# Changing a minibinder against dephospho-CoA kinase

The target is dephospho-CoA kinase.

Target sequence: MDVALTEWQPHWATDFAALAERITNAAGARIVRVDHIGSTSVPGMAAKDVIDVQVIVRNLPDPELADGLLAAGFTRSPGAHELRDHVPESWRGDPGAWDKAVFRPPAGTRPGNVHVRVAGRPNERYALLFRDFLTDDRGACASWALFKRRLALAAPDLPTYGQIKDPASDILMAAAERWATATGWQPPDPLPA

Starting binder sequence: MEKELSNLLSVEKFIKILKTILEYVKEKDFDKEFREYLRDKFKKLAKKYGNTDVEEFDKLFED

Computed backbone of the complex, before any changes:
């Protein structure tokens, strides 16, 4: 079992910025926004040494975006689990609202996951709220980091790790939604123009 | 290495994480429904991956 967590690294922000620039150069005309997300975006959070990037587009599929990224050496992630985010049990709408596309940076470069999501959909909000809540609430951040470390030691493989982590993250995110209401947190406007 | 694969996620590990979150939630005065949601979600995970009696899990969350 190869779930390895690294203590938070200050250079992860610089790594994100470089990757975001490559993405923007490759497909910028199609992109509404590029966000640093996931555990590497939260100061102090232990994480796999893999940069998670959220690329916001107006619609999926977006063949011009895909062509641009592929021409720049990114590869498309082909698995069925790479076409839709985890749908929380509390979700009562169309599960298709959680659809995404996933790309990987060119082989031999900084490892990353490029999650392409549609502006204004719940998976965009989920990722941003996760980052901002855990950045603000250090107790929740510490609790989540400890959970992940213990899960990584206990889980027999990466699929099992993910199967447990996903519903556990919904618990965390229920608290994050309460935090968002209390503080007035809002995601960026999805289509500002 | 470990006794059984299904025991990799002991109830104690889930309790440590859940108590931290529940204590945070109590500070925010979250309602009973949310607390039951947390309990039920962790019980389901513990049963599936910890091979642990869920009644024993309930005892660990008694106040």
């Amino acid at each position: 079992m190869d779930v390895a967590l690294t203590e938070w690294q200050p250079h992860w922000a610089t790594d994100f910025a470089a990757l975001a620039e490559r993405i923007t150069n490759a497909a910028g005309a199609r992109i509404v926004r590029v966000d640093h997300i996931g555990s590497t975006s939260v100061p102090g959070m232990a994480a796999k040494d893999v940069i998670d990037v959220q690329v916001i587009v107006r619609n999926l599929p977006d063949p011009e975006l895909a062509d641009g990224l592929l021409a720049a050496g990114f590869t498309r992630s082909p698995g069925a689990h790479e076409l839709r985010d985890h749908v929380p049990e509390s979700w009562r709408g169309d599960p298709g609202a959680w659809d995404k596309a996933v790309f990987r940076p060119p082989a031999g470069t900084r490892p990353g996951n490029v999650h392409v999501r549609v502006a204004g959909r719940p998976n965009e909000r989920y990722a941003l709220l996760f980052r901002d809540f855990l950045t603000d609430d250090r107790g929740a951040c510490a609790s989540w980091a400890l959970f992940k470390r213990r899960l990584a030691l206990a889980a027999p493989d990466l699929p099992t790790y993910g199967q447990i982590k996903d519903p556990a993250s919904d618990i965390l995110m229920a608290a994050a939604e309460r935090w968002a209401t209390a503080t007035g947190w809002q995601p960026p406007d999805p289509l500002p123009a | 290495m470990e006794k059984e694969l299904s025991n990799l996620l002991s109830v104690e590990k889930f309790i440590k994480i859940l108590k931290t979150i529940l204590e945070y939630v109590k500070e925010k005065d979250f309602d009973k429904e949310f607390r039951e949601y947390l309990r039920d979600k962790f019980k389901k995970l513990a049963k599936k991956y910890g091979n642990t009696d869920v009644e024993e899990f309930d005892k660990l969350f008694e106040d």

All structures here are computed rather than measured, so every effect on binding is a prediction.

## Step 1. I17->V, Y24->H, Y49->W

This variant is predicted to bind less tightly than the starting design, our first reference. In the reference, binder I17 rests against target F147, and Y24 lies against target D137 and hydrogen-bonds to it. Both belong to the binder's first helix. Y49, in the second, touches target T160 and I164 and hydrogen-bonds to Q163.

Valine shortens one hydrophobic side chain, while histidine and tryptophan each remove a tyrosine hydroxyl. The variant has no reliable modelled placement, so we cannot tell which loss matters. The reference stays.

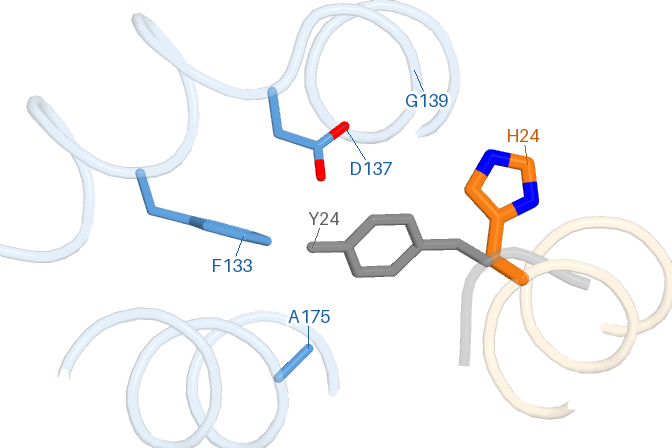
Y24->H near target F133, D137, G139 and A175, with the variant overlaid on the reference pose, the old side chain gray, the new one orange and target residues blue. Throughout, dashed lines are the polar contacts of just the one model drawn; some don't hold up in repeat predictions, and the text doesn't count them.

## Step 2. L8->V, K13->H, K41->E

Introducing these changes is expected to lower binding. Binder L8, in the opening loop, originally meets target P156, while K13 in the first helix only grazes A154. K41, in the second helix, lies against target I171, as lysine's long hydrocarbon stem allows.

Glutamate shortens that stem and brings negative charge toward target E89, which may be unfavorable. With the binding arrangement uncertain, this remains a guess, and none of the changes is kept.

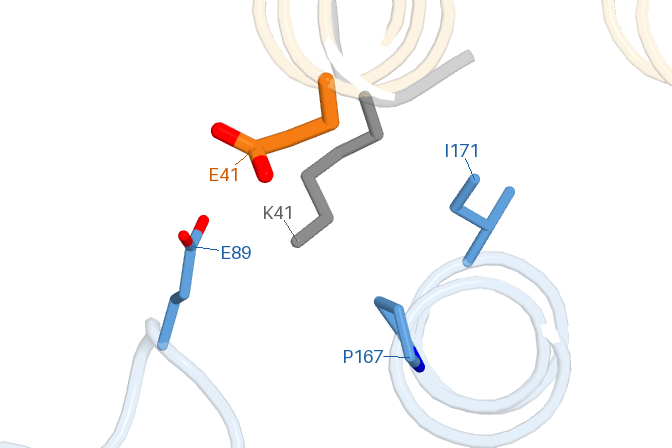
K41->E overlaid on the reference pose, with target E89, P167 and I171.

## Step 3. F14->L, K41->P, F42->Q

Following these changes, the modelled complex is less stable. In the reference, binder F14 in the first helix covers target I164, and K41 and F42 both lean on I171. Leucine offers less surface than phenylalanine, glutamine puts a polar group at a hydrophobic contact, and proline may disturb the second helix. Any of these could contribute, but no dependable pose emerges to distinguish them. The reference is unchanged.

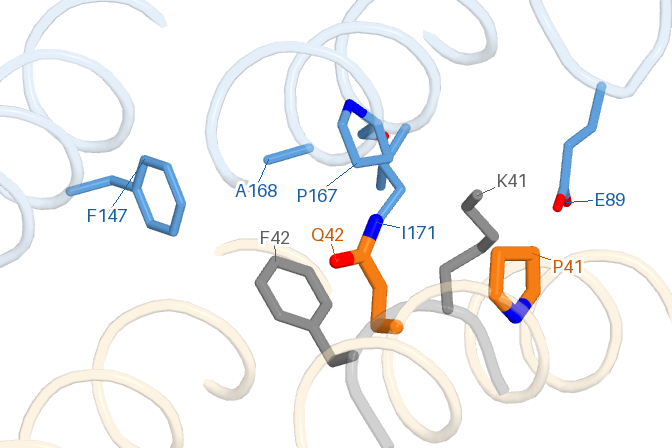
K41->P and F42->Q superimposed on the reference pose, beside target E89, F147, P167, A168 and I171.

## Step 4. D31->A, F34->W, F42->I

This variant is computed to bind more weakly than the reference. Binder D31, in the loop between the helices, originally forms a salt bridge with target R178, which alanine cannot do. In the second helix, F34 sits over target A174 and A175, where tryptophan might be too bulky, and F42 trades its ring at I171 for a branched side chain. The variant's placement is too uncertain to check these ideas, and the starting design remains the reference.

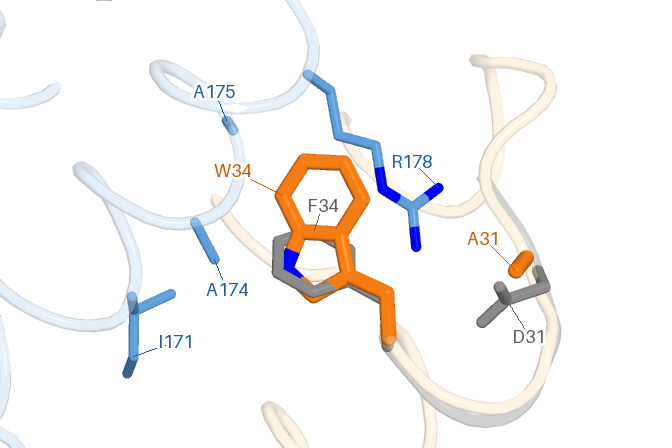
F34->W and D31->A laid over the reference pose, with target I171, A174, A175 and R178.

## Step 5. T20->P

Introducing T20->P is predicted to raise binding by a large margin. Threonine at this position in the first helix only brushes target S143. Proline nestles against S143, L146 and R150, and its backbone hydrogen-bonds to S143. Nearby, binder I17 gains contact with target A154, and L18 with F147.

Proline lacks the amide hydrogen that a regular helix needs, so it is usually a risky choice. Here its compact nonpolar ring seems to suit the surface, and it may also adjust the helix so that its neighbors fit more closely. Because the change comes alone, it earns the credit. This design becomes the reference.

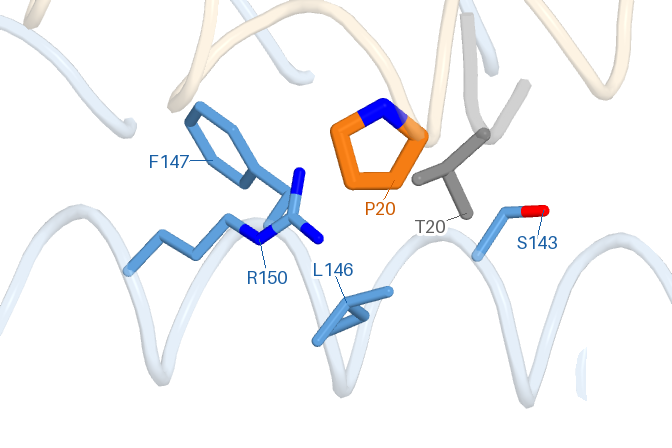
T20->P beside target S143, L146, F147 and R150, with the old binder overlaid on the new pose.

## Step 6. K41->I

Following K41->I, the modelled complex is about equally stable. In the current reference, binder K41 only skims target S90 and I171. Isoleucine makes firmer contact with I171, and binder I21 now reaches that residue too. Pairing hydrophobic side chains makes chemical sense, but the added contact brings no clear predicted benefit. The reference keeps K41.

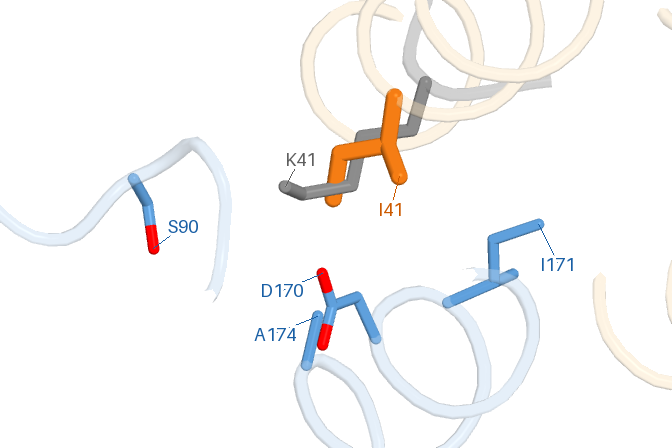
K41->I with target S90, D170, I171 and A174.

## Step 7. P20->N, F34->P, F42->L

This variant is predicted to bind far less tightly than the reference, and it has no trustworthy pose. Polar asparagine replaces the proline ring that fits against target S143, L146 and R150. Binder F34 gives up the aromatic ring covering A174, A175 and R178, and F42 becomes smaller at I171.

Given step 5, losing P20 is a plausible cause, though a proline at 34 could also unsettle the second helix. The result says little about L42 by itself. All three changes are dropped.

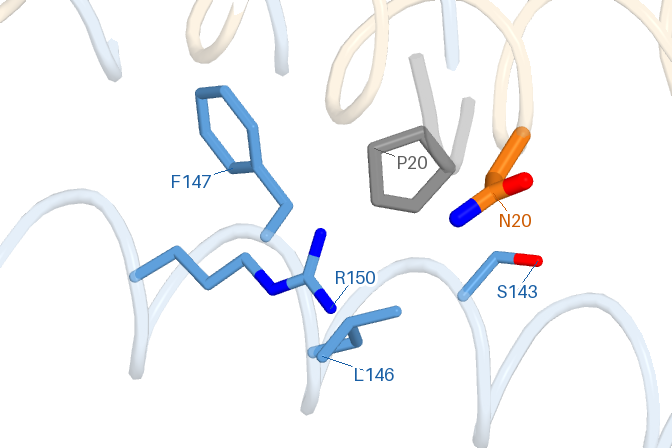
P20->N with target S143, L146, F147 and R150.

## Step 8. K44->E

Introducing K44->E is expected to leave binding essentially intact. Binder K44, in the second helix, has only marginal contact with target E89, and glutamate places a like charge close by. Meanwhile binder K48 forms a salt bridge with E89, and L5 picks up target T160. These gains may offset the repulsion, or the position may simply matter little. K44 stays in the reference.

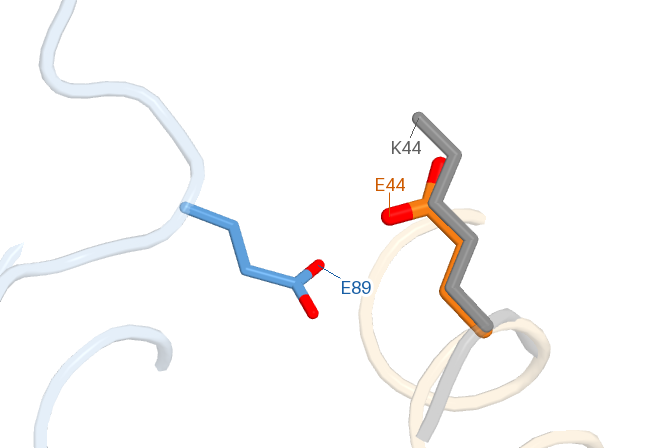
K44->E beside target E89.

## Step 9. K16->E, Y24->P, F34->L

Following these changes, the predicted complex is much less stable. Position 16, in the first helix, keeps its hydrogen bond to target R150, which uses the backbone. The other positions lose more. Binder Y24 spans target F133, D137, G139, A140 and L172 and hydrogen-bonds to D137, whereas proline meets only S143. Leucine at 34 just grazes A174, where phenylalanine covers A174, A175 and R178.

The binder shifts. Its I21 gains target A168 and I171, and L22 gains I171, but L18 leaves F147 and the salt bridges from binder K28 to D137 and D31 to R178 disappear. The two aromatic rings probably help anchor this end of the binder, although their effects are not separated. The reference stands.

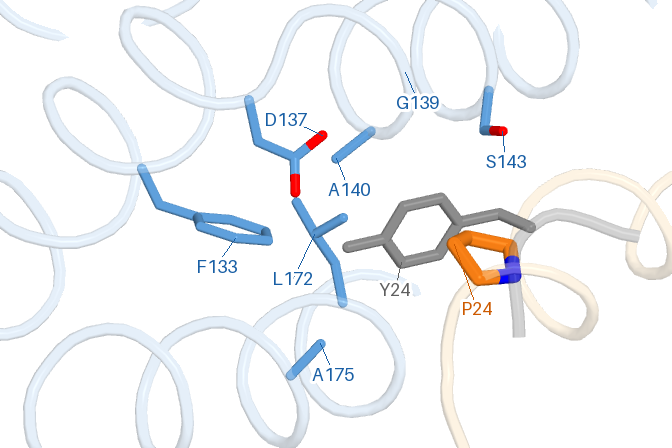
Y24->P with target F133, D137, G139, A140, S143, L172 and A175.

## Step 10. K16->F, I21->L, K44->F

This variant is computed to bind more tightly than the reference. Binder F16 retains the backbone hydrogen bond to target R150 and adds side-chain contact with it. An aromatic ring can lie favorably along an arginine, whereas lysine shares its positive charge.

In the same helix, L21 keeps isoleucine's contacts with target W144, F147 and L172 and adds S143. F44 lies against E89, which lysine hardly reaches. Each position gains contact, so none can claim the improvement alone. All three changes enter the new reference.

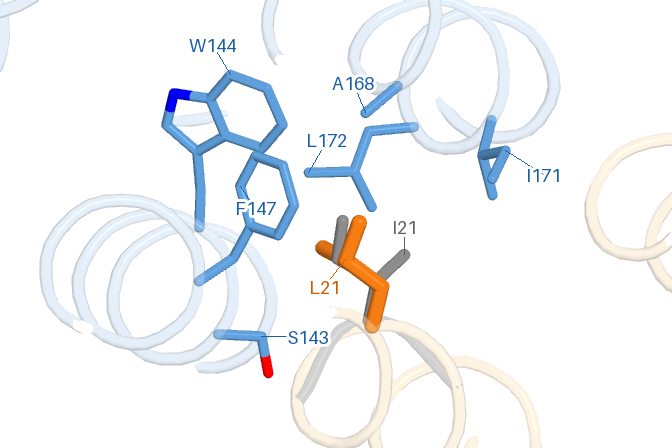
I21->L with target S143, W144, F147, A168, I171 and L172.

## Step 11. L9->F, F42->L, F44->K

Introducing these changes is predicted to strengthen binding. In the reference, binder L9 in the opening loop has no persistent contact. Phenylalanine reaches target A154, A155 and I164, a nonpolar patch suited to a broad ring. L42 maintains the contact with I171, and the restored K44 forms a salt bridge with E89. Binder F14 also gains I164, while Y49 loses P167.

Better coverage around I164 and the charge pair are both plausible contributors. L42, present in the unfavorable step 7, is evidently compatible with improvement. This variant becomes the reference.

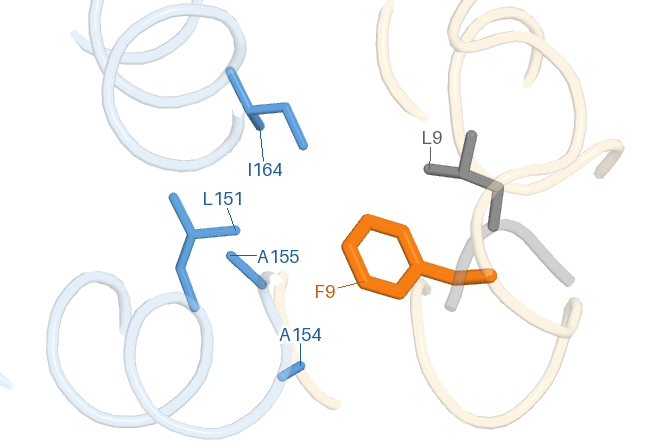
L9->F with target L151, A154, A155 and I164.

## Step 12. K41->I

Following K41->I, the modelled complex is less stable. Binder K41 now lies properly against target I171. Isoleucine keeps that contact and adds D170, while binder L5 loses Q163.

A nonpolar group beside aspartate may be less favorable than lysine, but the contacts do not clearly explain the decline. The same change is neutral in step 6, so its effect appears to depend on the surrounding design. K41 is retained.

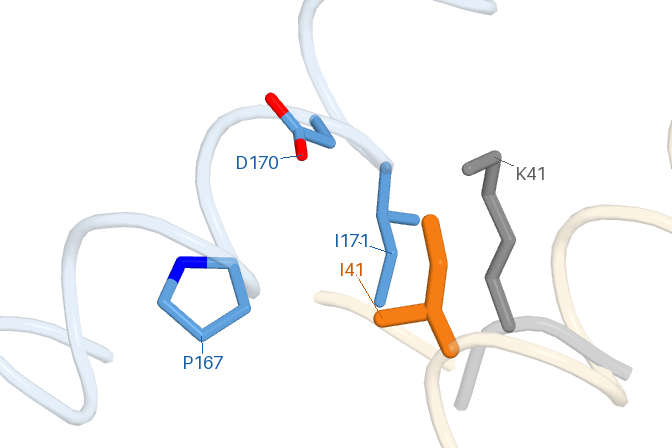
K41->I with target P167, D170 and I171.

## Step 13. L21->I, L38->M, Y49->L

This variant is expected to bind less tightly than the reference. Isoleucine at binder position 21 still meets target W144 and F147 but loses L172. In the second helix, M38 and L49 preserve their predecessors' contacts with I171 and I164, respectively. Elsewhere, binder F14 leaves I164 and the salt bridge from K44 to E89 breaks.

Isoleucine does reach L172 in an earlier reference, so its shape alone cannot explain the loss. Several small disturbances may be adding up, and we keep the reference.

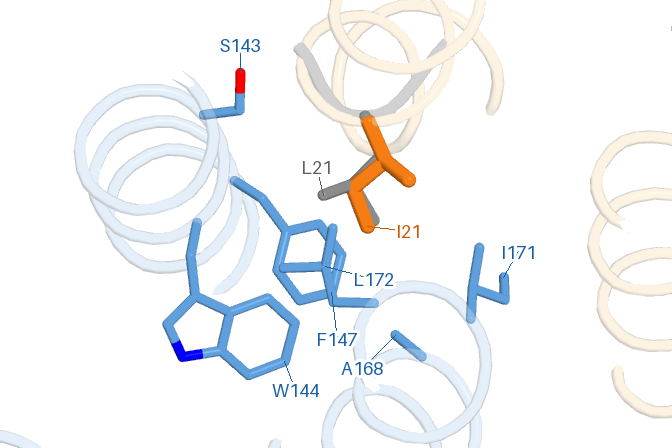
L21->I with target S143, W144, F147, A168, I171 and L172.

## Step 14. K3->M, L21->V, K41->R

Introducing these changes is predicted to weaken binding. Near the binder's start, methionine loses K3's faint contact with target Q163. V21 holds only F147, giving up W144 and L172, and neighboring P20 loses F147. R41 leaves target I171 for a salt bridge with E89, while K44 loses its own, so the charge pair merely changes hands. Binder Y49 gains a hydrogen bond to the backbone of Q163.

Valine is probably too short for this hydrophobic site, although it is not tested alone. The reference stays.

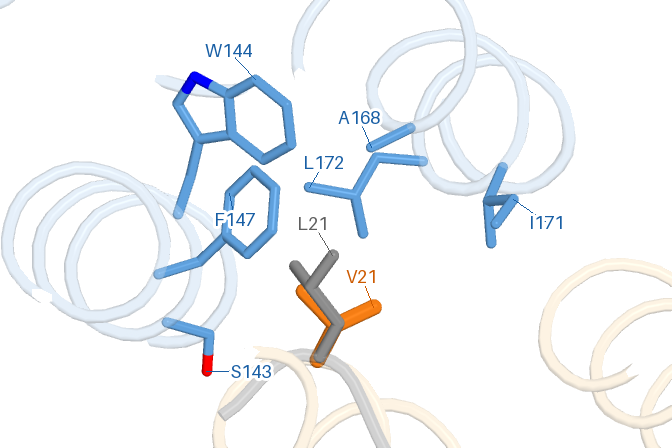
L21->V with target S143, W144, F147, A168, I171 and L172.

## Step 15. E23->D

Following E23->D, the computed complex is about as stable as before. Neither side chain makes lasting contact with the target from this position in the first helix, and the charge is conserved, so little effect is unsurprising. The reference keeps E23.

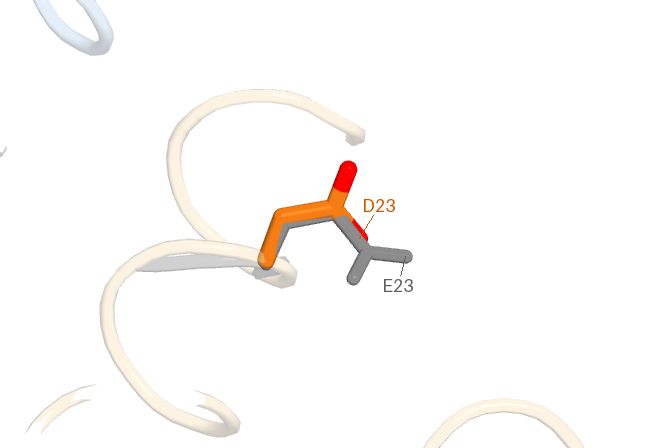
E23->D, with no target residue close enough to be drawn.

## The final design

The best design is the reference from step 11, predicted to bind far better than the start and with a confidently modelled interface. It carries L9->F, K16->F, T20->P, I21->L and F42->L.

Final binder sequence: MEKELSNLFSVEKFIFILKPLLEYVKEKDFDKEFREYLRDKLKKLAKKYGNTDVEEFDKLFED

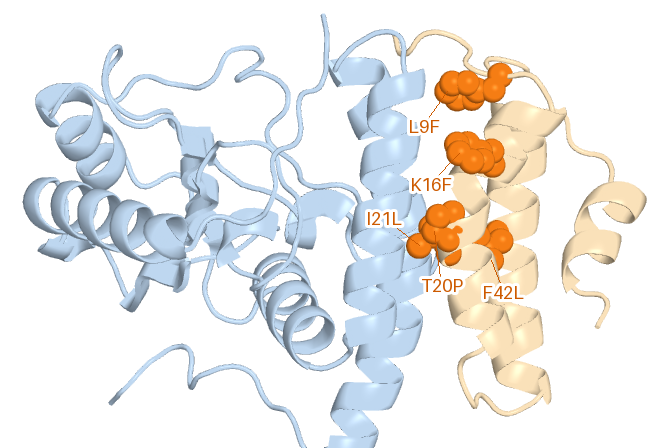
The whole final complex, with the target pale blue, the binder pale orange and side chains that differ from the start shown as orange spheres.

## What this target wants from a binder

The predictions favor close, largely nonpolar contact along the target helix bearing S143, F147 and R150. Proline at binder position 20 has the clearest support. Around it, they favor an aromatic ring at 16 beside R150, isoleucine at 17 against F147 and L151, and leucine at 21 reaching W144, F147 and L172. Tyrosine at 24 supplies both a broad ring and a hydrogen bond to D137.

Along the target's other main stretch, the favored design covers I164 with binder F9, F14 and Y49, P167 and A168 with L45, I171 with L38, K41 and L42, and A174 and A175 with F34. At the edges, binder K28, D31 and K44 pair with the opposite charges of target D137, R178 and E89. Positions 23 and 44 appear to tolerate some variation.

The predictions argue against shortening position 21, giving up the rings at 20, 24 or 34, and placing proline at 24, 34 or 41, though these warnings rest on combined changes. They also give no reason to replace K41 with isoleucine, whose added contacts bring no predicted gain in binding.